A tryptophan on a strand of the target, a DUF3954 domain-containing protein, is the landmark of the site where this nanobody is modelled. Every statement about binding here rests on computed structures and rankings, with nothing measured by experiment.

Target sequence: MNKYGGTLTKISTLEVGTKFYVVNGAWDGEVVEKDGIKQLIVGRGRTIPLTGKNAEYELYIDIKKNA

Starting nanobody: QVQLVETGGGLVQAGGSLRLSCAASGNISGIITMGWFRQAPGKQRELVAAIRDSGITRYADSVKGRFTISRDNTKGSVYLQMNSLKPEDTAVYYCAAWNVSVSDELERYWGRGTQVTVSS

Backbone model:
């Protein structure tokens, strides 16, 4: 059972194109690909690579349907 | 590093108002969202309100229409105006921020919290 709502999810496992709400951070996220590397969009104009430490990041999320 | 300091908590009668303030300091340029969470004894910490650097806001359903979050981008400050307070709003209120570090790492920062007590 999650503590914040949403589902605790390792973000690096999401398919490219997945859009979601981060419940425990109150922001919108999206998984994209850039130069063969999966990226997390964390805001307008900001991305982080889902590599290294970021590949293990887990967030409480709600997946957006038909985003 | 980001440091968050809350002020404005206290004891208030039901139906009253309080205004919480949160000042962020340190390397604040990477902050993507600031907001307020609350935790009552024996309950899970829950989102109350958040505001993005773009100005987009979100509220928990339980506080919509009663609470308003705002920010001062020049000061790195966020505020929570709490109106029509109810005993169930009693909790420790935490300022929180999500930040993207210079090393492209997501970071979450919490303040120490400020007690809000609403008496019936």
């Amino acid at each position: 059972m999650n503590k914040y709502g949403g589902t605790l999810t390792k973000i690096s496992t999401l398919e490219v194109g997945t859009k979601f709400y981060v419940v425990n951070g109150a922001w919108d996220g999206e998984v994209v690909e850039k130069d063969g590397i999966k990226q997390l969009i964390v805001g307008r104009g900001r991305t982080i690579p889902l590599t290294g430490k970021n590949a293990e990041y887990e967030l409480y999320i709600d997946i957006k349907k038909n985003a | 590093q980001v440091q968050l300091v809350e002020t404005g908590g206290g004891l208030v009668q039901a139906g009253g108002s309080l205004r919480l303030s949160c000042a962020a300091s340190g390397n604040i340029s990477g902050i993507i969202t600031m907001g307020w969470f609350r935790q009552a004894p024996g309950k899970q910490r829950e989102l109350v309100a958040a505001i993005r650097d773009s100005g987009i806001t979100r509220y928990a359903d339980s506080v919509k229409g009663r609470f308003t979050i705002s920010r001062d981008n020049t000061k790195g400050s966020v505020y929570l105006q709490m109106n029509s307070l109810k005993p169930e709003d009693t909790a420790v209120y935490y300022c929180a921020a999500w930040n993207v570090s210079v090393s492209d790492e997501l970071e979450r920062y919490w303040g120490r919290g400020t007690q809000v007590t609403v008496s019936s």

Numbering is sequential along each chain rather than by an antibody scheme, and all mutations are in the binder. At the start, that tryptophan, target Trp27, meets the binder's CDR loops through Ile32, Thr33, Arg52, Trp98 and Leu106. Each design is made from and compared with the baseline, the best design so far.

Q: What does V100A in CDR3 do?

A: It is predicted to diminish binding. Val100 rests against target Ile48, and the alanine design cannot be placed reliably. The shorter side chain probably gives up useful hydrophobic contact.

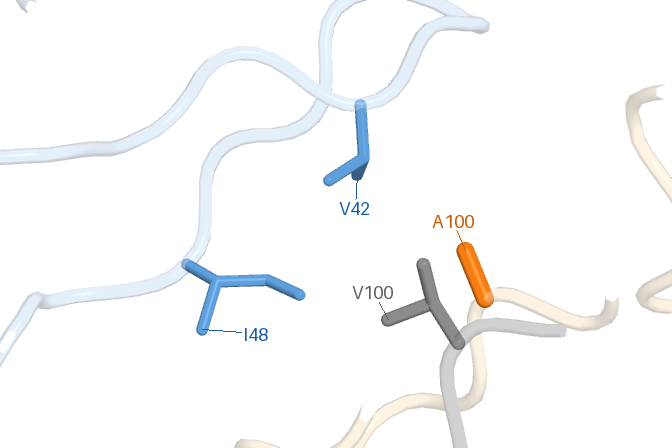
V100A beside target Val42 and Ile48, with the old side chain gray, the new one orange and target residues blue. Here and below, any dashes link polar atoms that lie close in one sampled model; only those that persist from model to model count as bonds in the text.

Q: How do R52K and R58Y in CDR2 fare with L106V in CDR3?

A: The design ranks far lower. Arg52 lies against target Trp27 and hydrogen-bonds to the Val42 backbone, Arg58 meets target Tyr21 and Ala26, and Leu106 touches target Trp27, Ile48 and Tyr57. The new binding geometry is uncertain, and no single mutation can be blamed.

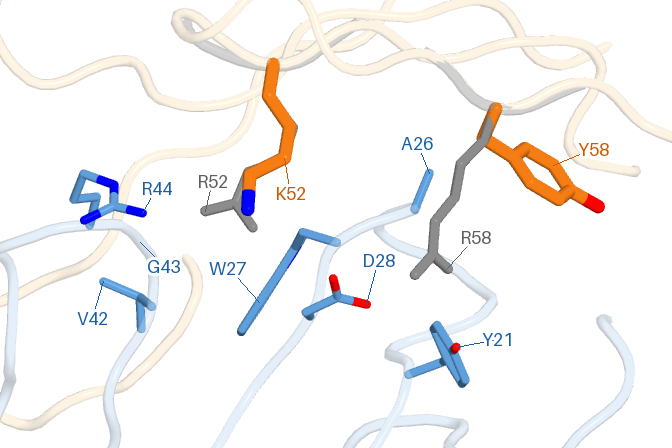
R52K and R58Y laid onto the earlier pose, near target Tyr21, Ala26, Trp27 and Val42.

Q: What about L106P alone?

A: It underperforms in silico, with no dependable pose. Proline constrains the backbone and has less reach than leucine, so it may fit poorly among target Trp27, Ile48 and Tyr57.

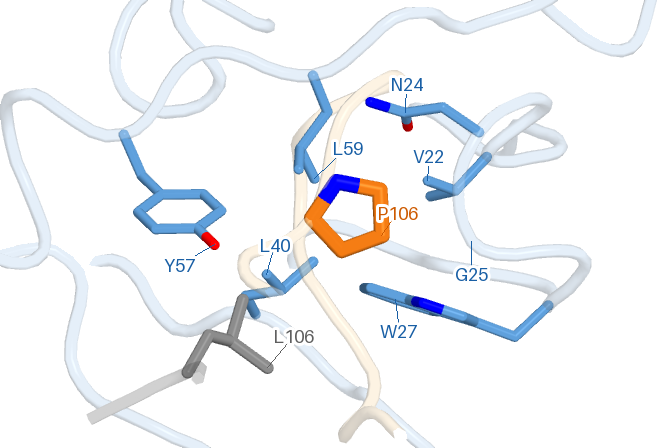
L106P laid onto the earlier pose, near target Trp27, Tyr57 and Leu59.

Q: What happens with D53Q in CDR2?

A: The result is a large predicted loss. Asp53 has no persistent target contact in this baseline, and the glutamine design's placement is uncertain, so the contacts leave the loss unexplained.

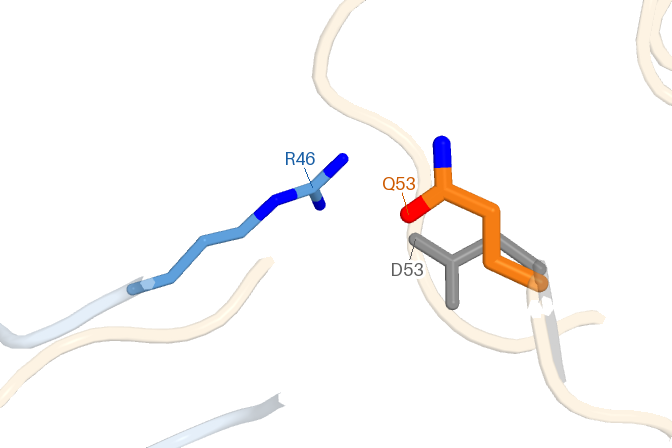
D53Q superimposed on the earlier pose, beside target Arg46.

Q: How does the combination of I31M, A50W and R108G, one in each CDR, compare?

A: It is far less likely to bind, by the model. Ile31 and Ala50 only graze target Arg46 and Ala26, respectively, while Arg108 hydrogen-bonds to the backbone of target Asn24. No trustworthy pose emerges afterward. Tryptophan's bulk or glycine's flexibility could be responsible, but their effects are not separated.

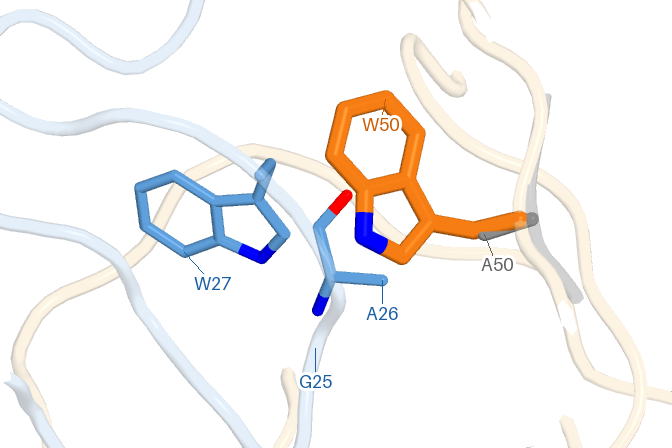
A50W laid onto the earlier pose, near target Gly25, Ala26 and Trp27.

Q: What does an aromatic ring do in L106Y?

A: The design ranks far lower and cannot be positioned with confidence. Together with the proline result, this suggests that the hydrophobic patch around target Trp27, Ile48 and Tyr57 prefers leucine's size and shape.

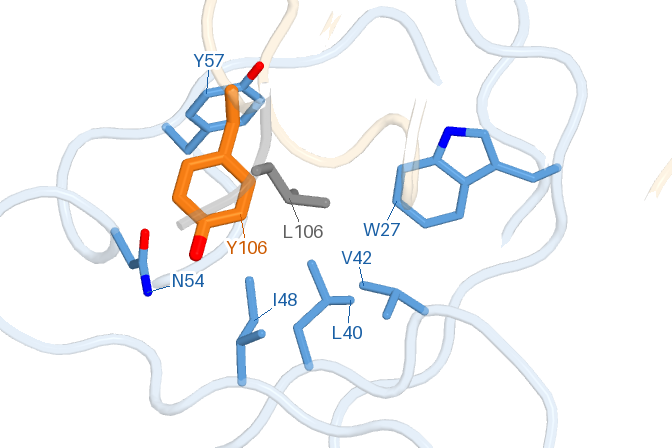
L106Y superimposed on the earlier pose, among target Trp27, Ile48 and Tyr57.

Q: What follows from reversing a CDR3 charge with E105R?

A: The ranking is about the same, so the baseline stays. A salt bridge to target Lys53 becomes a close pairing of positive charges, and binder Trp98 loses contact with target Tyr57. The bridge apparently contributes little, as is common for charges exposed to water.

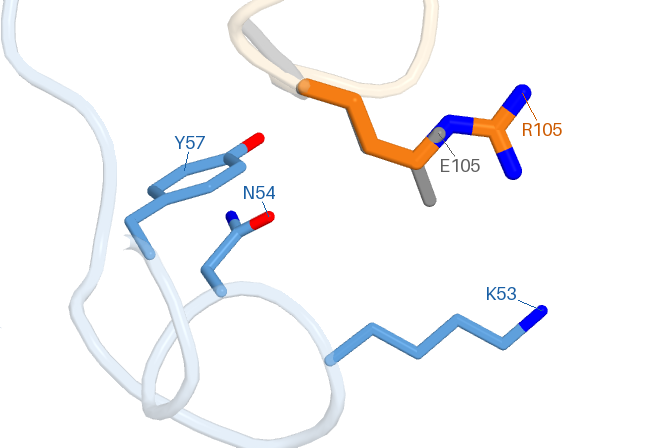
E105R beside target Lys53, Asn54 and Tyr57.

Q: How do T33S in CDR1, R52L in CDR2 and D104R in CDR3 fare together?

A: They bring a large predicted gain and become the baseline. Ser33 keeps threonine's contact with target Trp27 and adds a hydrogen bond to the Ala26 backbone. Leu52 offers target Trp27 a nonpolar surface but gives up arginine's bond to the Val42 backbone. Arg104 leans on target Pro49 where aspartate met Ile48, keeping its backbone bond to Asn54.

Elsewhere, binder Phe37 shifts from target Asn24 to Val23, while binder Leu47 and Ala50 settle against target Asn24 and Ala26, respectively. A closer overall fit is plausible, though no mutation can be credited alone.

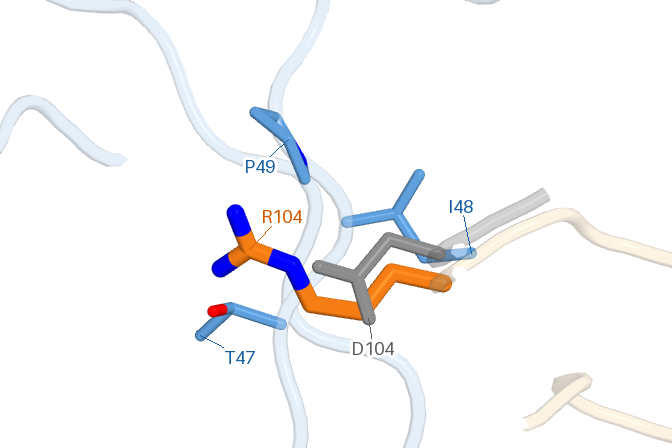
D104R beside target Thr47, Ile48 and Pro49.

Q: What is the effect of S54N in CDR2?

A: It is predicted to diminish binding sharply. Ser54 only brushes target Arg44, and asparagine finds no lasting partner. The damage may be indirect: binder Ser33 loses its bond to target Ala26, and binder Phe37 leaves target Tyr4 and Val23.

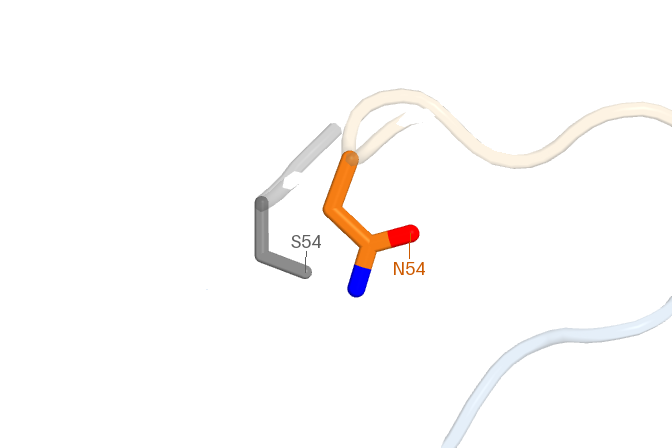
S54N, with no target residue close enough to be drawn.

Q: And D53S, next door?

A: It ranks about level and is not kept. In this baseline, Asp53 lies against target Arg44, bonds to it through the binder backbone, and forms a salt bridge with target Arg46. Serine retains only the backbone bond, suggesting that the charge is dispensable here.

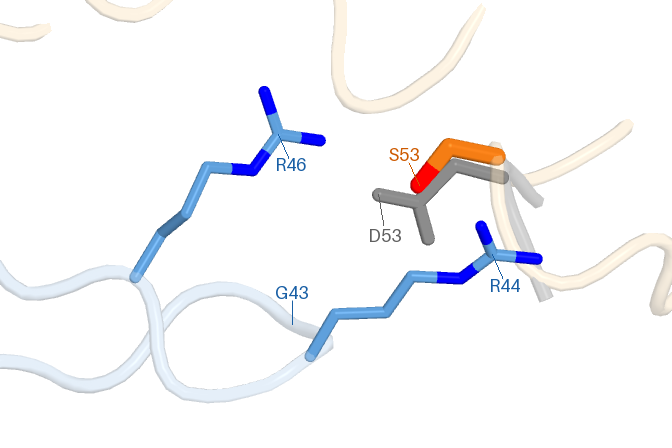
D53S near target Gly43, Arg44 and Arg46.

Q: What does V100A do on the current baseline?

A: It ranks lower again. Valine's packing against target Ile48 dwindles to a glancing touch on Val42 and Ile48, and binder Leu47 moves from target Asn24 to Gly25. Alanine seems too short to cover this hydrophobic surface.

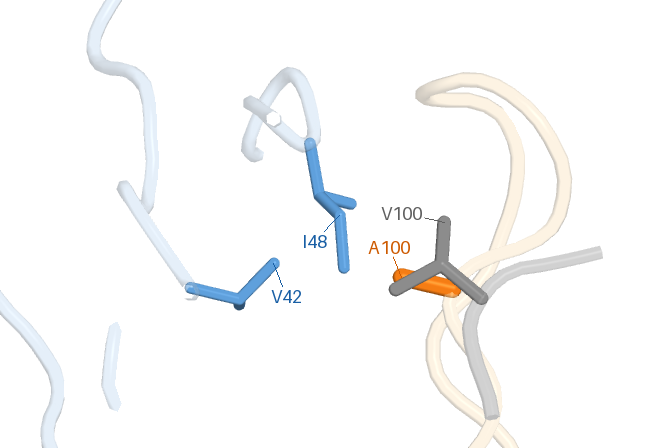
V100A beside target Val42 and Ile48.

Q: How does S33A in CDR1 compare?

A: It underperforms in silico by a wide margin. Alanine still touches target Trp27 but lacks the hydroxyl that bonds to the Ala26 backbone, which points to that bond as valuable. Binder Glu105 also loses its salt bridge with target Lys53, while binder Arg58 no longer sits near the like charge of target Lys64.

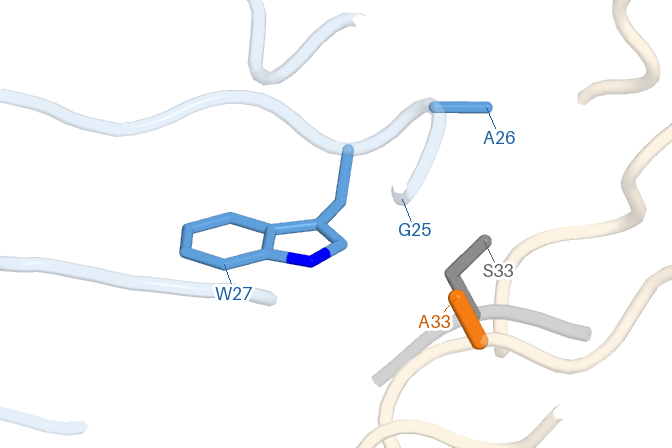
S33A near target Gly25, Ala26 and Trp27.

Q: What comes of R58T in CDR2?

A: The design is far less likely to bind, by the model. Arg58 rests on target Tyr21 and Gly25, bonds to the Gly25 backbone and pairs with Asp28, despite nearby Lys64. The threonine design has no reliable pose, but a short, neutral side chain presumably cannot replace that reach and charge.

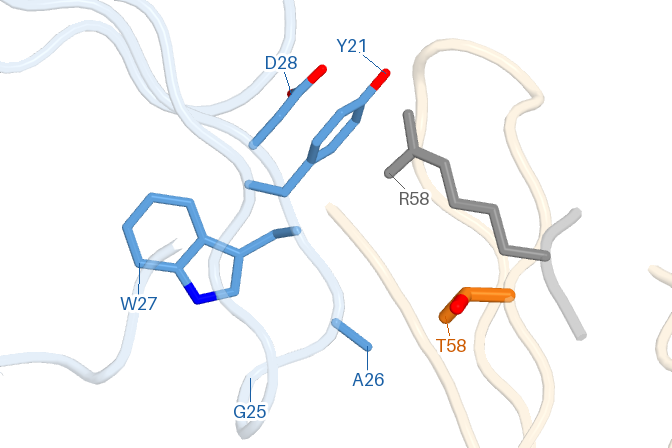
R58T near target Tyr21, Gly25 and Asp28.

Q: What about L52F in CDR2?

A: It gives a large predicted loss. Phenylalanine keeps leucine's contact with target Trp27 and also reaches Asp28 and Gly43. However, binder Gly30 loses its backbone bond to target Arg46, and binder Phe37 parts from target Tyr4 and Val23. The ring may gain local contact by displacing the rest of the nanobody.

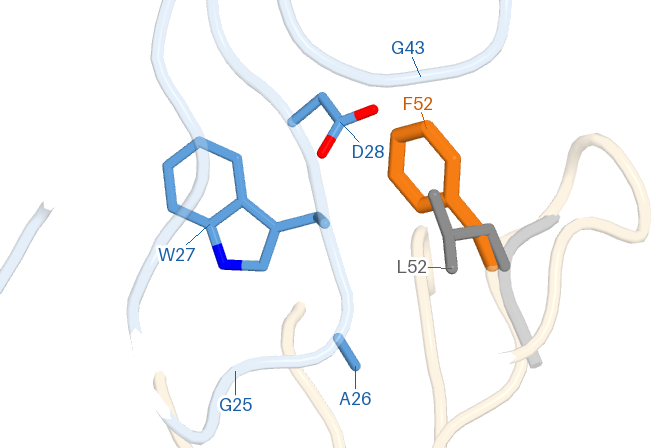
L52F among target Trp27, Asp28 and Gly43.

Q: What does R108D in CDR3 change?

A: It is predicted to boost binding and joins the baseline. Arg108 only skims target Tyr4, and aspartate has no stable target contact, but binder framework Arg45 gains a hydrogen bond to that tyrosine. The benefit may therefore come from letting another residue engage.

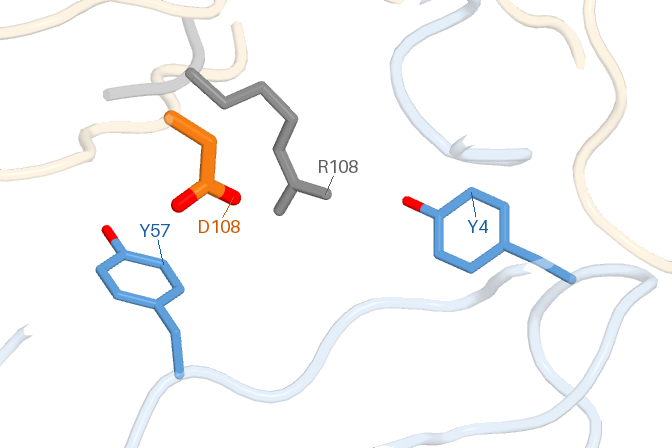
R108D near target Tyr4 and Tyr57.

Q: How do D53L and R58Q in CDR2 fare with R104H in CDR3?

A: The design ranks far lower. Leu53 loses aspartate's hold on target Arg44 and Arg46, salt bridges included, and merely grazes Arg46. Gln58 bonds to target Tyr21 in place of the Ala26 backbone and Asp28. His104 keeps the backbone bond to target Asn54 but drops arginine's hydrogen bonds to Gln39 and Thr47 and its packing against Pro49. These combined losses probably outweigh a new contact between binder Ile32 and target Arg46.

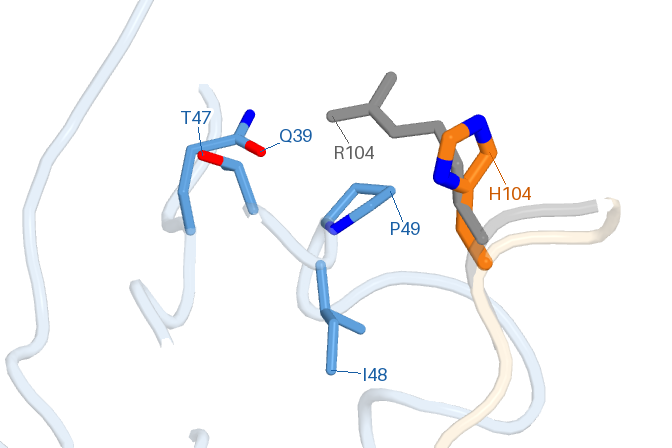
R104H beside target Gln39, Thr47, Ile48 and Pro49.

Q: What happens with N99L in CDR3?

A: It outperforms the baseline in silico and is carried forward. Neither side chain holds a contact with the target, but neighboring binder Val100 now nestles against target Val42. Leucine may help by adjusting the loop's shape.

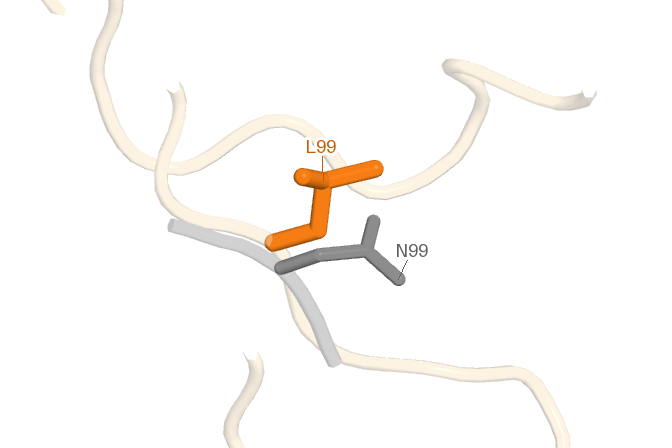
N99L, with no target residue near enough to be shown.

Q: What results from D53K in CDR2 with R104P and L106I in CDR3?

A: The result is a predicted loss. Lys53 lets go of target Arg44 and Arg46, possibly through charge repulsion. Pro104 keeps the bond to target Asn54 but trades Gln39, Thr47 and Pro49 for Ile48, and Ile106 preserves leucine's contacts except target Leu59. Binder Ile31 loses its backbone bond to target Arg46, while binder Ser33 and Phe37 change partners. The loss cannot be assigned to one mutation.

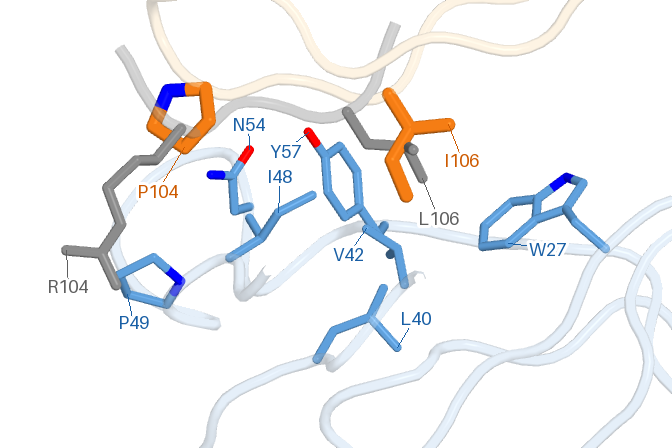
L106I and R104P near target Trp27, Ile48, Pro49, Asn54 and Tyr57.

Q: Which design is best overall?

A: The one carrying T33S, R52L, N99L, D104R and R108D. It ranks far higher than the start, and its interface is predicted with confidence.

Final nanobody: QVQLVETGGGLVQAGGSLRLSCAASGNISGIISMGWFRQAPGKQRELVAAILDSGITRYADSVKGRFTISRDNTKGSVYLQMNSLKPEDTAVYYCAAWLVSVSRELEDYWGRGTQVTVSS

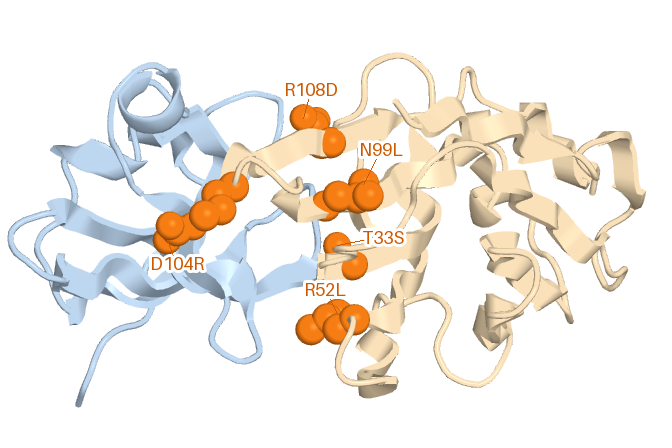
The final complex, with the target pale blue, the binder pale orange and side chains that differ from the start as orange spheres.

Q: What does this target want from a binder?

A: The predictions favor well-fitted hydrophobic cover for target Trp27, Val42, Ile48, Tyr57 and Leu59, supplied by binder Ile32, Trp98, Val100 and Leu106. Framework Phe37, Leu47 and Trp110 extend the packing across target Asn24 to Ala26.

Around this core, they favor a small hydroxyl side chain at binder position 33 for the target backbone at Gly25 or Ala26, and arginine at 58 for target Asp28. Binder Leu52 and Arg104, the latter reaching target Gln39 and Thr47, belong to the favored combination, though their separate contributions are unknown. Leucine at 99 and aspartate at 108 appear to help indirectly, while the salt bridges from binder positions 53 and 105 seem expendable.

In the binder, the predictions argue against alanine at 33 or 100, threonine at 58, proline or tyrosine at 106, and enlarging CDR2 with phenylalanine at 52, glutamine at 53 or asparagine at 54.